# Changing a minibinder against N-acetylglutamate synthase

Let's begin with the surface our binder covers on N-acetylglutamate synthase: the exposed edge of a strand, the face of a neighbouring helix, and the tail of the chain. The binder has 65 residues, and a script chooses its changes. Every structure and every verdict on binding comes from prediction, with nothing measured.

Here is the target: MSAVSACALTFHAYRHNGDQRRERGMMIQATEIAGGQSQRFRDALKSADLPAGDIDLPGRAFFEFTLDGDTVAWGGFETHGTDGLLRSLVVGPAYRSKGVGVSVLRAIEAIAAEQGIARFHLLTTSASGFFEQQGYAVNQRVSAPPLISQTEQFMGLCPGSACYMCKALSANARK

And here is the starting binder: MKKKPKTYYYSKVTEEEAEELIKKYPEKFPNFEFLVIYKKKGIKYRAEFFTDKDGNPQTINTELK

Predicted complex (target, then binder):
């Protein structure tokens, strides 16, 4: 299993800007989960009390994030036009409070932005403070775009007590 | 009035363009943080994450061959 992906590259050159030479490349590998075939992902969602019943439906992209072969997080999004619904973000217990959540969230946002998503939406019961620090703002559910408000997450999979938040992903053009 | 930090995603760039961005804007890319390698639809990407001089996140997402 360890040699199946070219994504496991080591980068000494990550310090092009004259940073300390002793640090090795900090490389997180994101491996897209093929249609519901990762029991470890389903188990992680169950353990985090997050919905797992719809992860195989079209328009979803979920990733396992690894560092040096160790799974550090899971997460992904649904695509609804230029709106994305962030979901299933799970950081391993040993990696909570170590900045991994921020790094993984930034990675998911970059992956979504590369695919043309302009705004992320999410529902959270317990992490609104974390997302506020990352530029998300609390909004009323009635203000959500119709494609977002009609998702299974909004209509029933998440508790009605979950806080709705959104963030514009910063636009950039190629150079 | 509070200003939100701006996050910039430089996307759809080649490796050469990524190197040019880093050289051209040293104040945006002084602090490399981490990178992510991923594949989507058979295409390999490298997302590089920096914190700029002012503490704002900056991202270069490079299409690899």
């Amino acid at each position: 299993m360890s040699a199946v992906s070219a994504c496991a590259l080591t980068f000494h050159a990550y310090r092009h800007n004259g940073d300390q030479r002793r640090e090795r490349g900090m490389m997180i590998q994101a491996t897209e989960i093929a249609g519901g075939q990762s029991q470890r992902f389903r188990d992680a969602l169950k353990s985090a009390d997050l919905p797992a019943g719809d992860i195989d439906l079209p328009g979803r992209a979920f990733f396992e994030f690894t560092l040096d072969g160790d799974t550090v997080a899971w997460g992904g999004f649904e695509t609804h036009g230029t709106d994305g619904l962030l979901r299933s973000l799970v950081v391993g217990p040993a990696y909570r409070s170590k900045g991994v959540g921020v790094s993984v969230l930034r990675a998911i946002e970059a992956i979504a932005a590369e695919q043309g998503i302009a705004r992320f939406h999410l529902l959270t019961t317990s992490a609104s403070g974390f997302f506020e620090q990352q530029g998300y703002a609390v909004n009323q559910r009635v203000s959500a775009p119709p494609l977002i408000s009609q998702t299974e997450q909004f209509m029933g999979l998440c508790p009605g007590s979950a806080c709705y938040m959104c963030k514009a992903l910063s636009a950039n053009a190629r150079k | 009035m509070k200003k939100k930090p701006k996050t910039y995603y430089y996307s759809k760039v080649t490796e050469e363009e990524a190197e040019e961005l880093i050289k051209k804007y040293p104040e945006k890319f002084p602090n490399f943080e981490f990178l992510v390698i991923y594949k989507k639809k058979g295409i390999k990407y490298r997302a590089e994450f920096f914190t700029d001089k002012d503490g704002n996140p900056q991202t270069i997402n490079t299409e690899l061959k």

The binder's second strand pairs with the target's backbone at M26, I28 and A30. Binder residues Y9, V36, Y38 and F49 lie against the target helix, which mixes small alanines with charged side chains. We compare each variant with the incumbent, the best design so far.

## L35E

We start with L35E, in the binder's second strand, and it scores above the starting design. The leucine rests against target M27, with backbone hydrogen bonds to M26 and I28. Glutamate loses the M26 bond but adds a salt bridge to target R22. Elsewhere, binder Y9 gains backbone bonds to target S170 and N172, and binder Y10 meets N172. Either the charge pair or the engaged tail could explain the gain. We carry L35E forward.

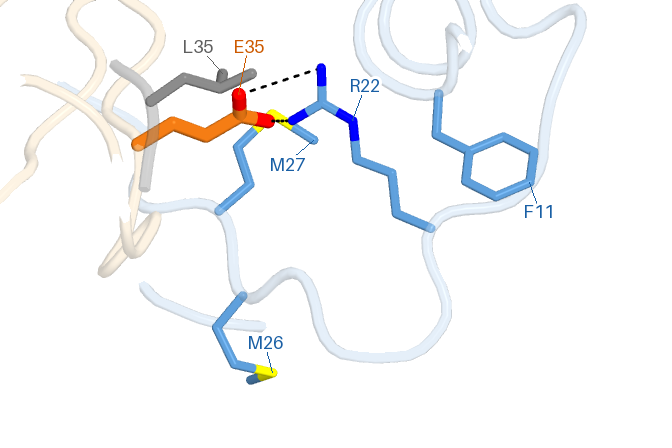
L35E, with the old side chain gray, the new one orange, and target R22, M26 and M27 blue. Throughout, dashed lines are the polar contacts of just the one model drawn; the description keeps to bonds found in a majority of the models.

## F50D

F50D, in the third strand, is predicted to destabilize the complex severely. F50 uses its backbone to bond with target R106, and with aspartate the binder has no reliable placement. Aspartate generally suits strands poorly, so it may disturb the structure presenting that backbone.

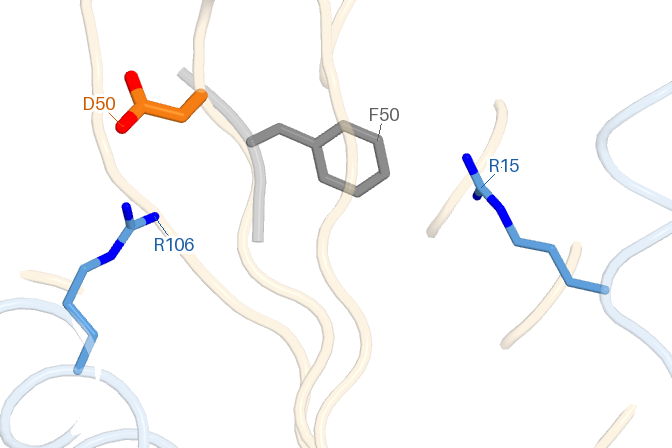
F50D overlaid on the incumbent's pose, near target R15 and R106.

## R46Y

On the same strand, R46Y scores far below the incumbent. Binder R46 sits near target R22, so you might expect removing its positive charge to relieve repulsion. Yet no convincing bound arrangement emerges, and that contact doesn't explain why.

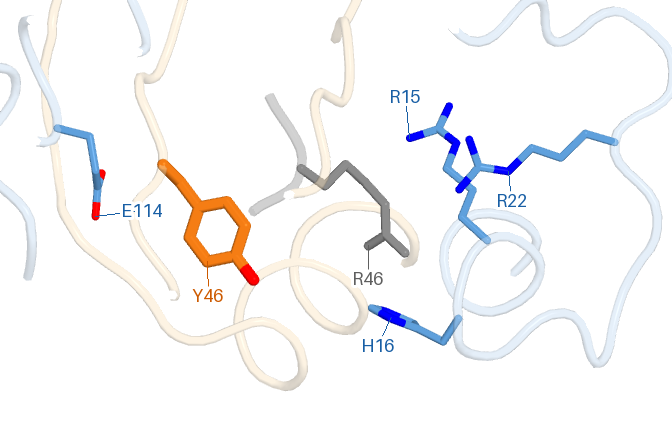
R46Y overlaid on the incumbent's pose, with target R15, H16, R22 and E114.

## Y38F

Y38F removes a hydroxyl from the second strand, and the variant scores far below the incumbent. The tyrosine lies against target A30 and I111. Phenylalanine should be able to do likewise, yet the binder's position becomes uncertain. The hydroxyl may have a role these contacts don't reveal.

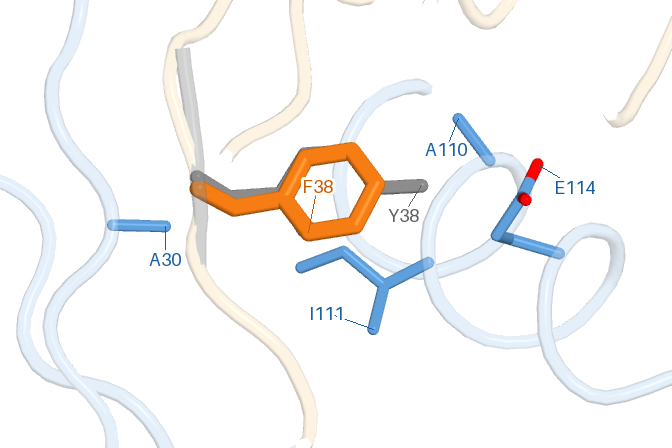
Y38F beside target A30, A110, I111 and E114.

## R46E

Now we reverse a third-strand charge with R46E, which is predicted to destabilize the complex greatly. Glutamate could in principle attract target R22, but we get no dependable complex. Since tyrosine also fares badly here, the arginine may be supporting the binder's own structure.

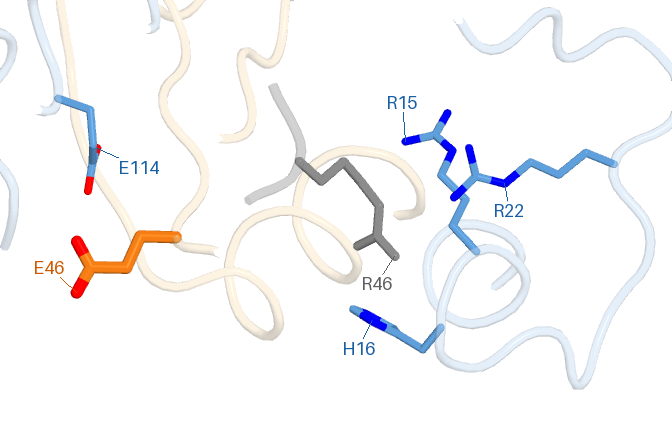
R46E placed on the incumbent's pose, with target R15, H16, R22 and E114.

## E17R

In the binder's first helix, E17R scores far below the incumbent. E17 touches target K175 and forms a salt bridge with it. Arginine would turn that attraction into repulsion, a plausible reason why this variant cannot be placed with confidence.

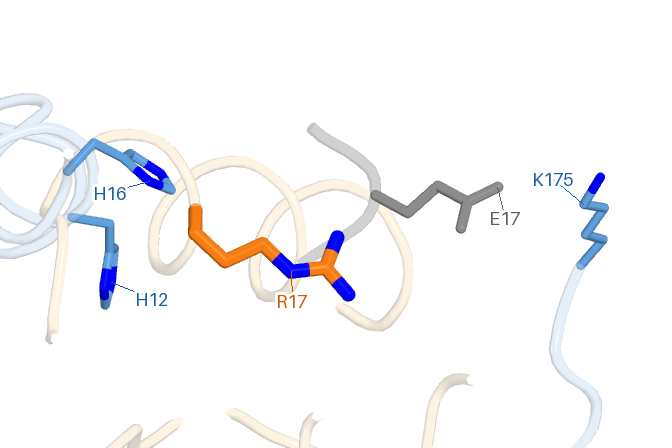
E17R superimposed on the incumbent's pose, near target H12, H16 and K175.

## E15D

Shortening a side chain in that helix, E15D, gives a variant that scores below the incumbent. E15 has no consistent partner, whereas aspartate forms a salt bridge with target R22. Binder Y10 and E48 also gain contacts with target A173 and R21, respectively. However, binder Y9 loses its backbone bonds to target S170 and N172, and Y10 leaves N172. The lost tail pairing seems to outweigh the gains.

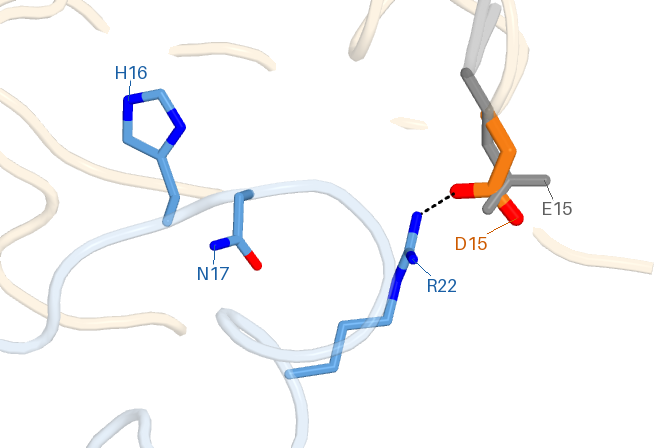
E15D with target H16, N17 and R22.

## E35F

Back in the second strand, E35F is predicted to destabilize the complex sharply. Phenylalanine cannot keep glutamate's salt bridge to target R22, and the binding geometry becomes unclear. Leucine lacks that bridge too and still docks, so the ring's bulk may be an additional problem.

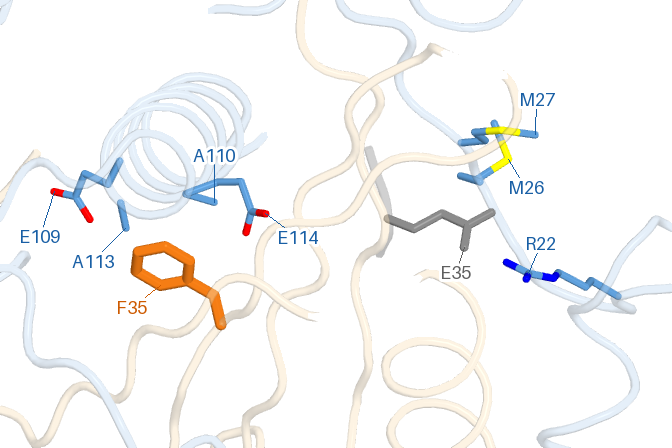
E35F overlaid on the incumbent's pose, with target residues including R22, M26 and M27.

## T7V

T7V, in the loop before the first strand, scores far below the incumbent. Threonine only grazes target K167 and S170, yet similarly sized valine leaves no trustworthy placement. Perhaps the hydroxyl matters, but such light contacts hardly account for so large a loss.

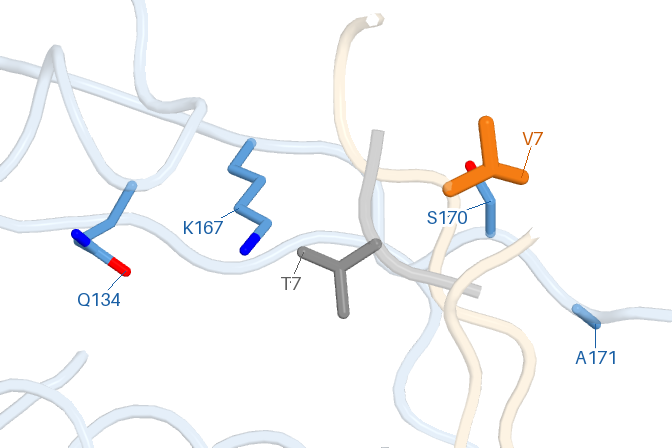
T7V placed on the incumbent's pose, near target Q134, K167, S170 and A171.

## K39D

With K39D, in the second strand, we see a large predicted destabilization. Lysine only brushes target A30, E32 and F63, while the aspartate variant has no well-defined docking. Repulsion from target E32 is conceivable, though unproven.

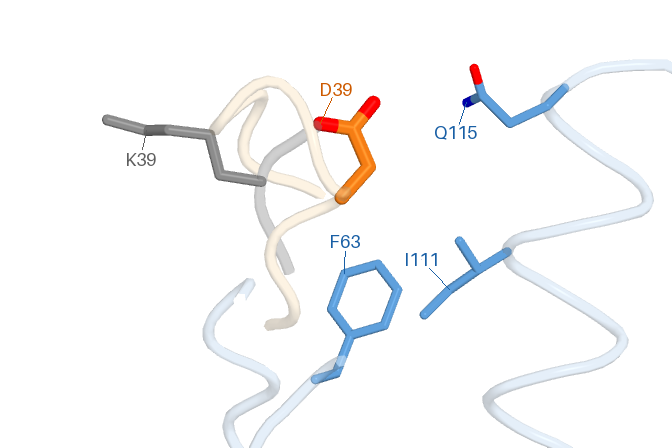
K39D overlaid on the incumbent's pose, with target F63, I111 and Q115.

## K39Y

K39Y puts a ring at the same position and scores far below the incumbent. Again the binder's placement is unresolved. Tyrosine is neutral, so repulsion cannot explain both variants. Losing the lysine itself seems to matter, despite its faint contacts.

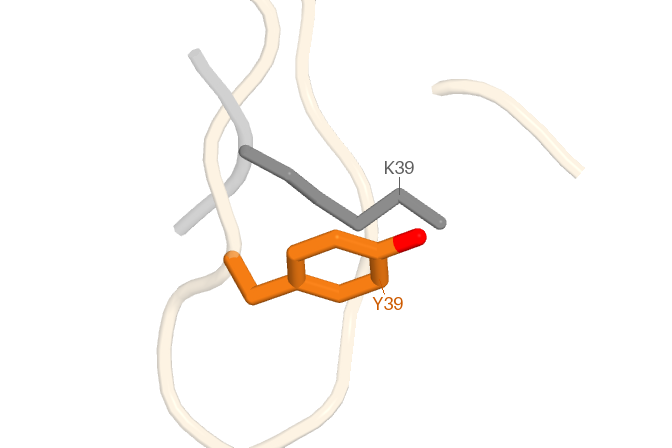
K39Y, with no target residue close enough to draw.

## K41E

In the following loop, K41E is predicted to destabilize the complex heavily. K41 has no persistent target contact, and glutamate yields no credible bound model. Added negative charge near target E32 might contribute, but the contacts offer no direct explanation.

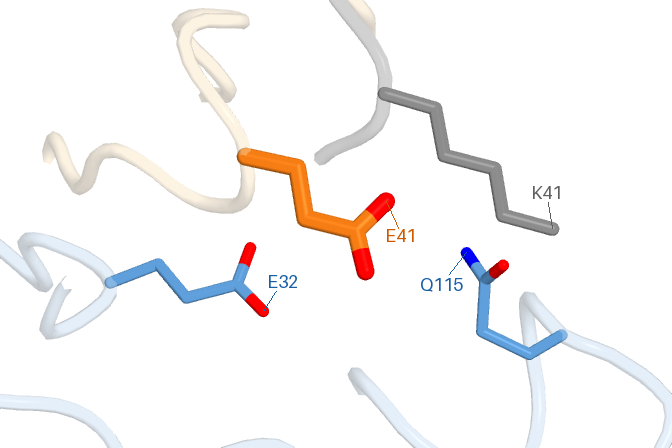
K41E superimposed on the incumbent's pose, near target E32 and Q115.

## E35Y

What about E35Y, in the second strand? It scores far below the incumbent. The charge that pairs with target R22 is gone, and the docking is uncertain. Together with phenylalanine, this suggests that aromatic rings fit poorly beside target M27, where the two backbones pair.

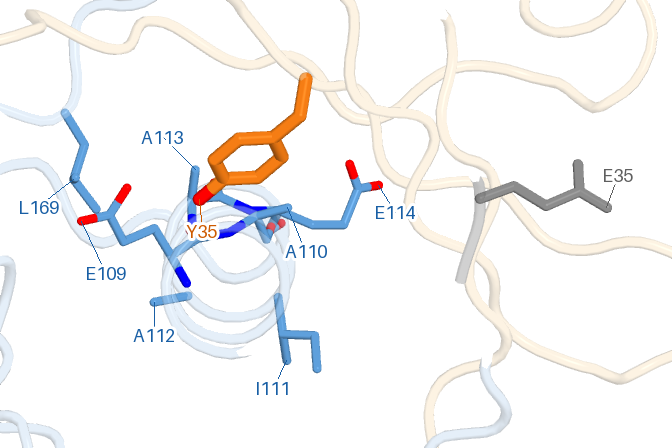
E35Y placed on the incumbent's pose, with target residues including E109, A110, A113 and E114.

## K12Q

K12Q, in the loop after the first strand, brings a large predicted destabilization. K12 hydrogen-bonds to target E114 through both its backbone and its side chain. With glutamine, no arrangement is convincing. Glutamine can still donate hydrogen bonds, so lysine's charge or reach may be what counts.

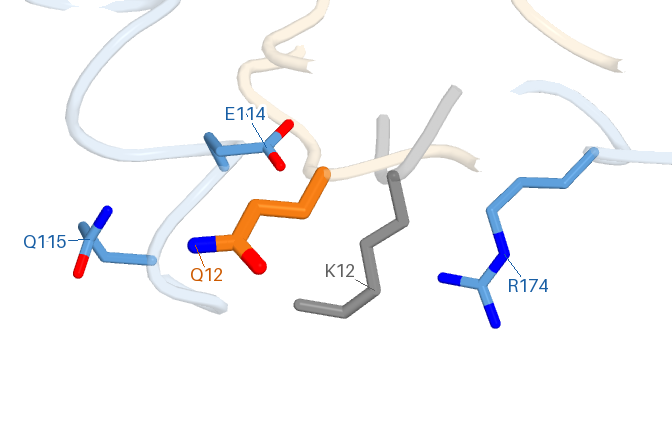
K12Q overlaid on the incumbent's pose, beside target E114, Q115 and R174.

## K40F

K40F, in the second strand, scores far above the incumbent. Lysine lies against target E32 and Q115, making a salt bridge with E32. Phenylalanine gives up the bridge, keeps both neighbours, and also reaches target A61, F63 and I111. Covering this hydrophobic patch probably repays more than an exposed charge pair does. The gain comes even though binder E35 loses its bridge to target R22. Our incumbent is now L35E+K40F.

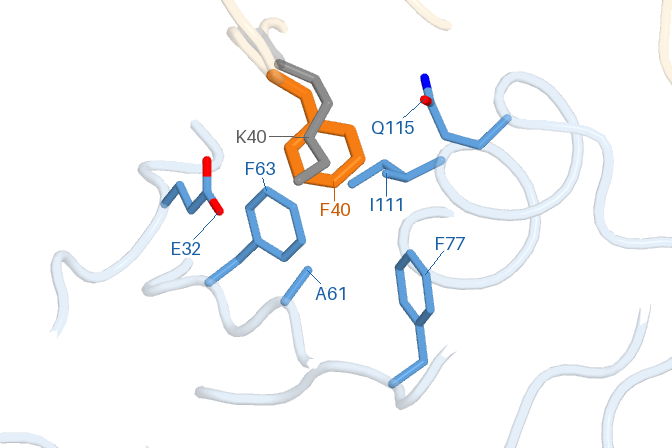
K40F among target E32, A61, F63, F77, I111 and Q115.

## P5V

Near the binder's N-terminus, the loop change P5V scores below this incumbent. Both residues merely skim target Q133 and G135. Farther away, binder F32 loses contact with target R21, and binder F34 with target I28. Proline's rigidity may help position the rest of the binder.

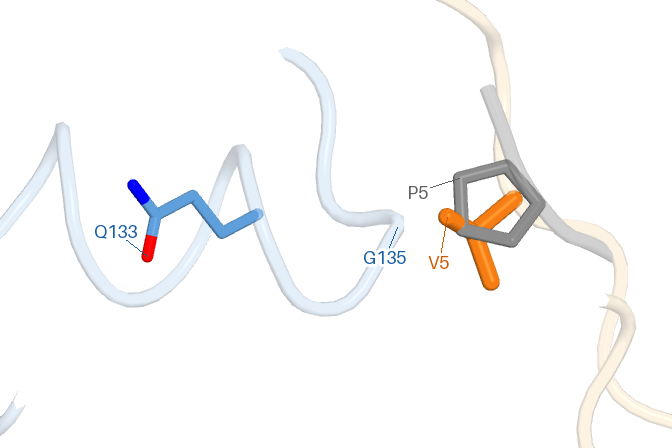
P5V next to target Q133 and G135.

## Y9F

Y9F, in the first strand, is predicted to stabilize the complex. The hydrogen bond to target E109 disappears, but the ring still nestles against E109, A110, A113 and L169, and the backbone bonds to target S170 and N172 remain. Binder T7 now rests on target K167 and binder K28 bonds to N172, while binder F34 loses target I28. This largely nonpolar site may prefer a ring without a hydroxyl. Y9F joins the incumbent.

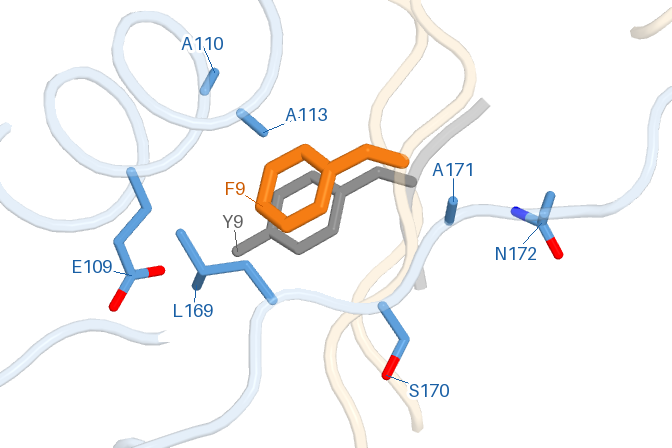
Y9F with target E109, A110, A113, L169, S170 and N172.

## F9S

Taking that ring away with F9S gives a variant scoring far below the incumbent. Serine keeps the backbone bonds but loses the packing against target E109, A110, A113 and L169. Binder T7, S11 and K28 also lose contacts, although binder I37 gains one with target Q29. Backbone pairing apparently cannot make up for the missing ring.

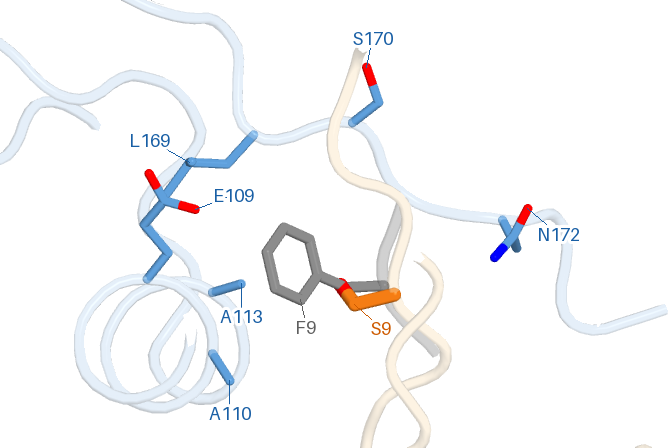
F9S beside target E109, A110, A113, L169, S170 and N172.

## N31S

N31S, in the loop before the second strand, is predicted to destabilize the complex. Neither residue holds a steady target contact, yet binder T7, K28 and F32 lose their respective contacts with target K167, N172 and R24. The effect looks indirect, perhaps through the loop's shape.

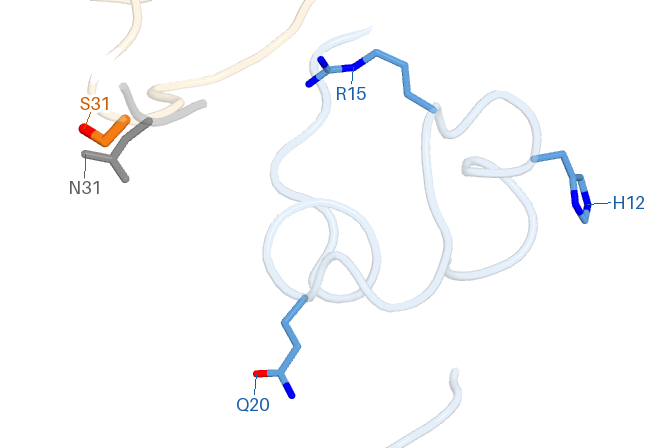
N31S near target H12, R15 and Q20.

## Y9F+L35E+K40F

Our best design is Y9F+L35E+K40F. It scores far above the start, and its interface is predicted with confidence.

Here is its sequence: MKKKPKTYFYSKVTEEEAEELIKKYPEKFPNFEFEVIYKFKGIKYRAEFFTDKDGNPQTINTELK

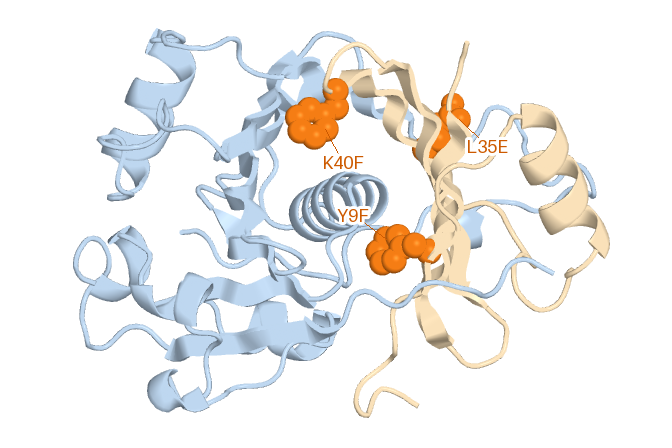
The whole complex, with the target pale blue, the binder pale orange, and the side chains of Y9F+L35E+K40F as orange spheres.

So what does this target want? The predictions favor backbone pairing in two places: binder positions 35 and 37 along target M26, I28 and A30, and binder positions 7 and 9 along target S170 and N172. They also favor phenylalanine at binder position 40, over target A61, F63 and I111, and at position 9, against target A110, A113 and L169. Binder F34, V36, Y38 and F49 cover more of the helix.

Around that core, they favor glutamate at binder position 35, lysine at 12 beside target E114, and glutamate at 17 facing the basic tail, where its final partner is target R174. They disfavor aromatic rings at binder position 35, serine at 9, aspartate at 50, and removing the hydroxyls of T7 or Y38. They also counsel caution with binder P5, E15, N31, K39, K41 and R46, which show little favorable contact with the target, yet where every replacement tried scores below its incumbent.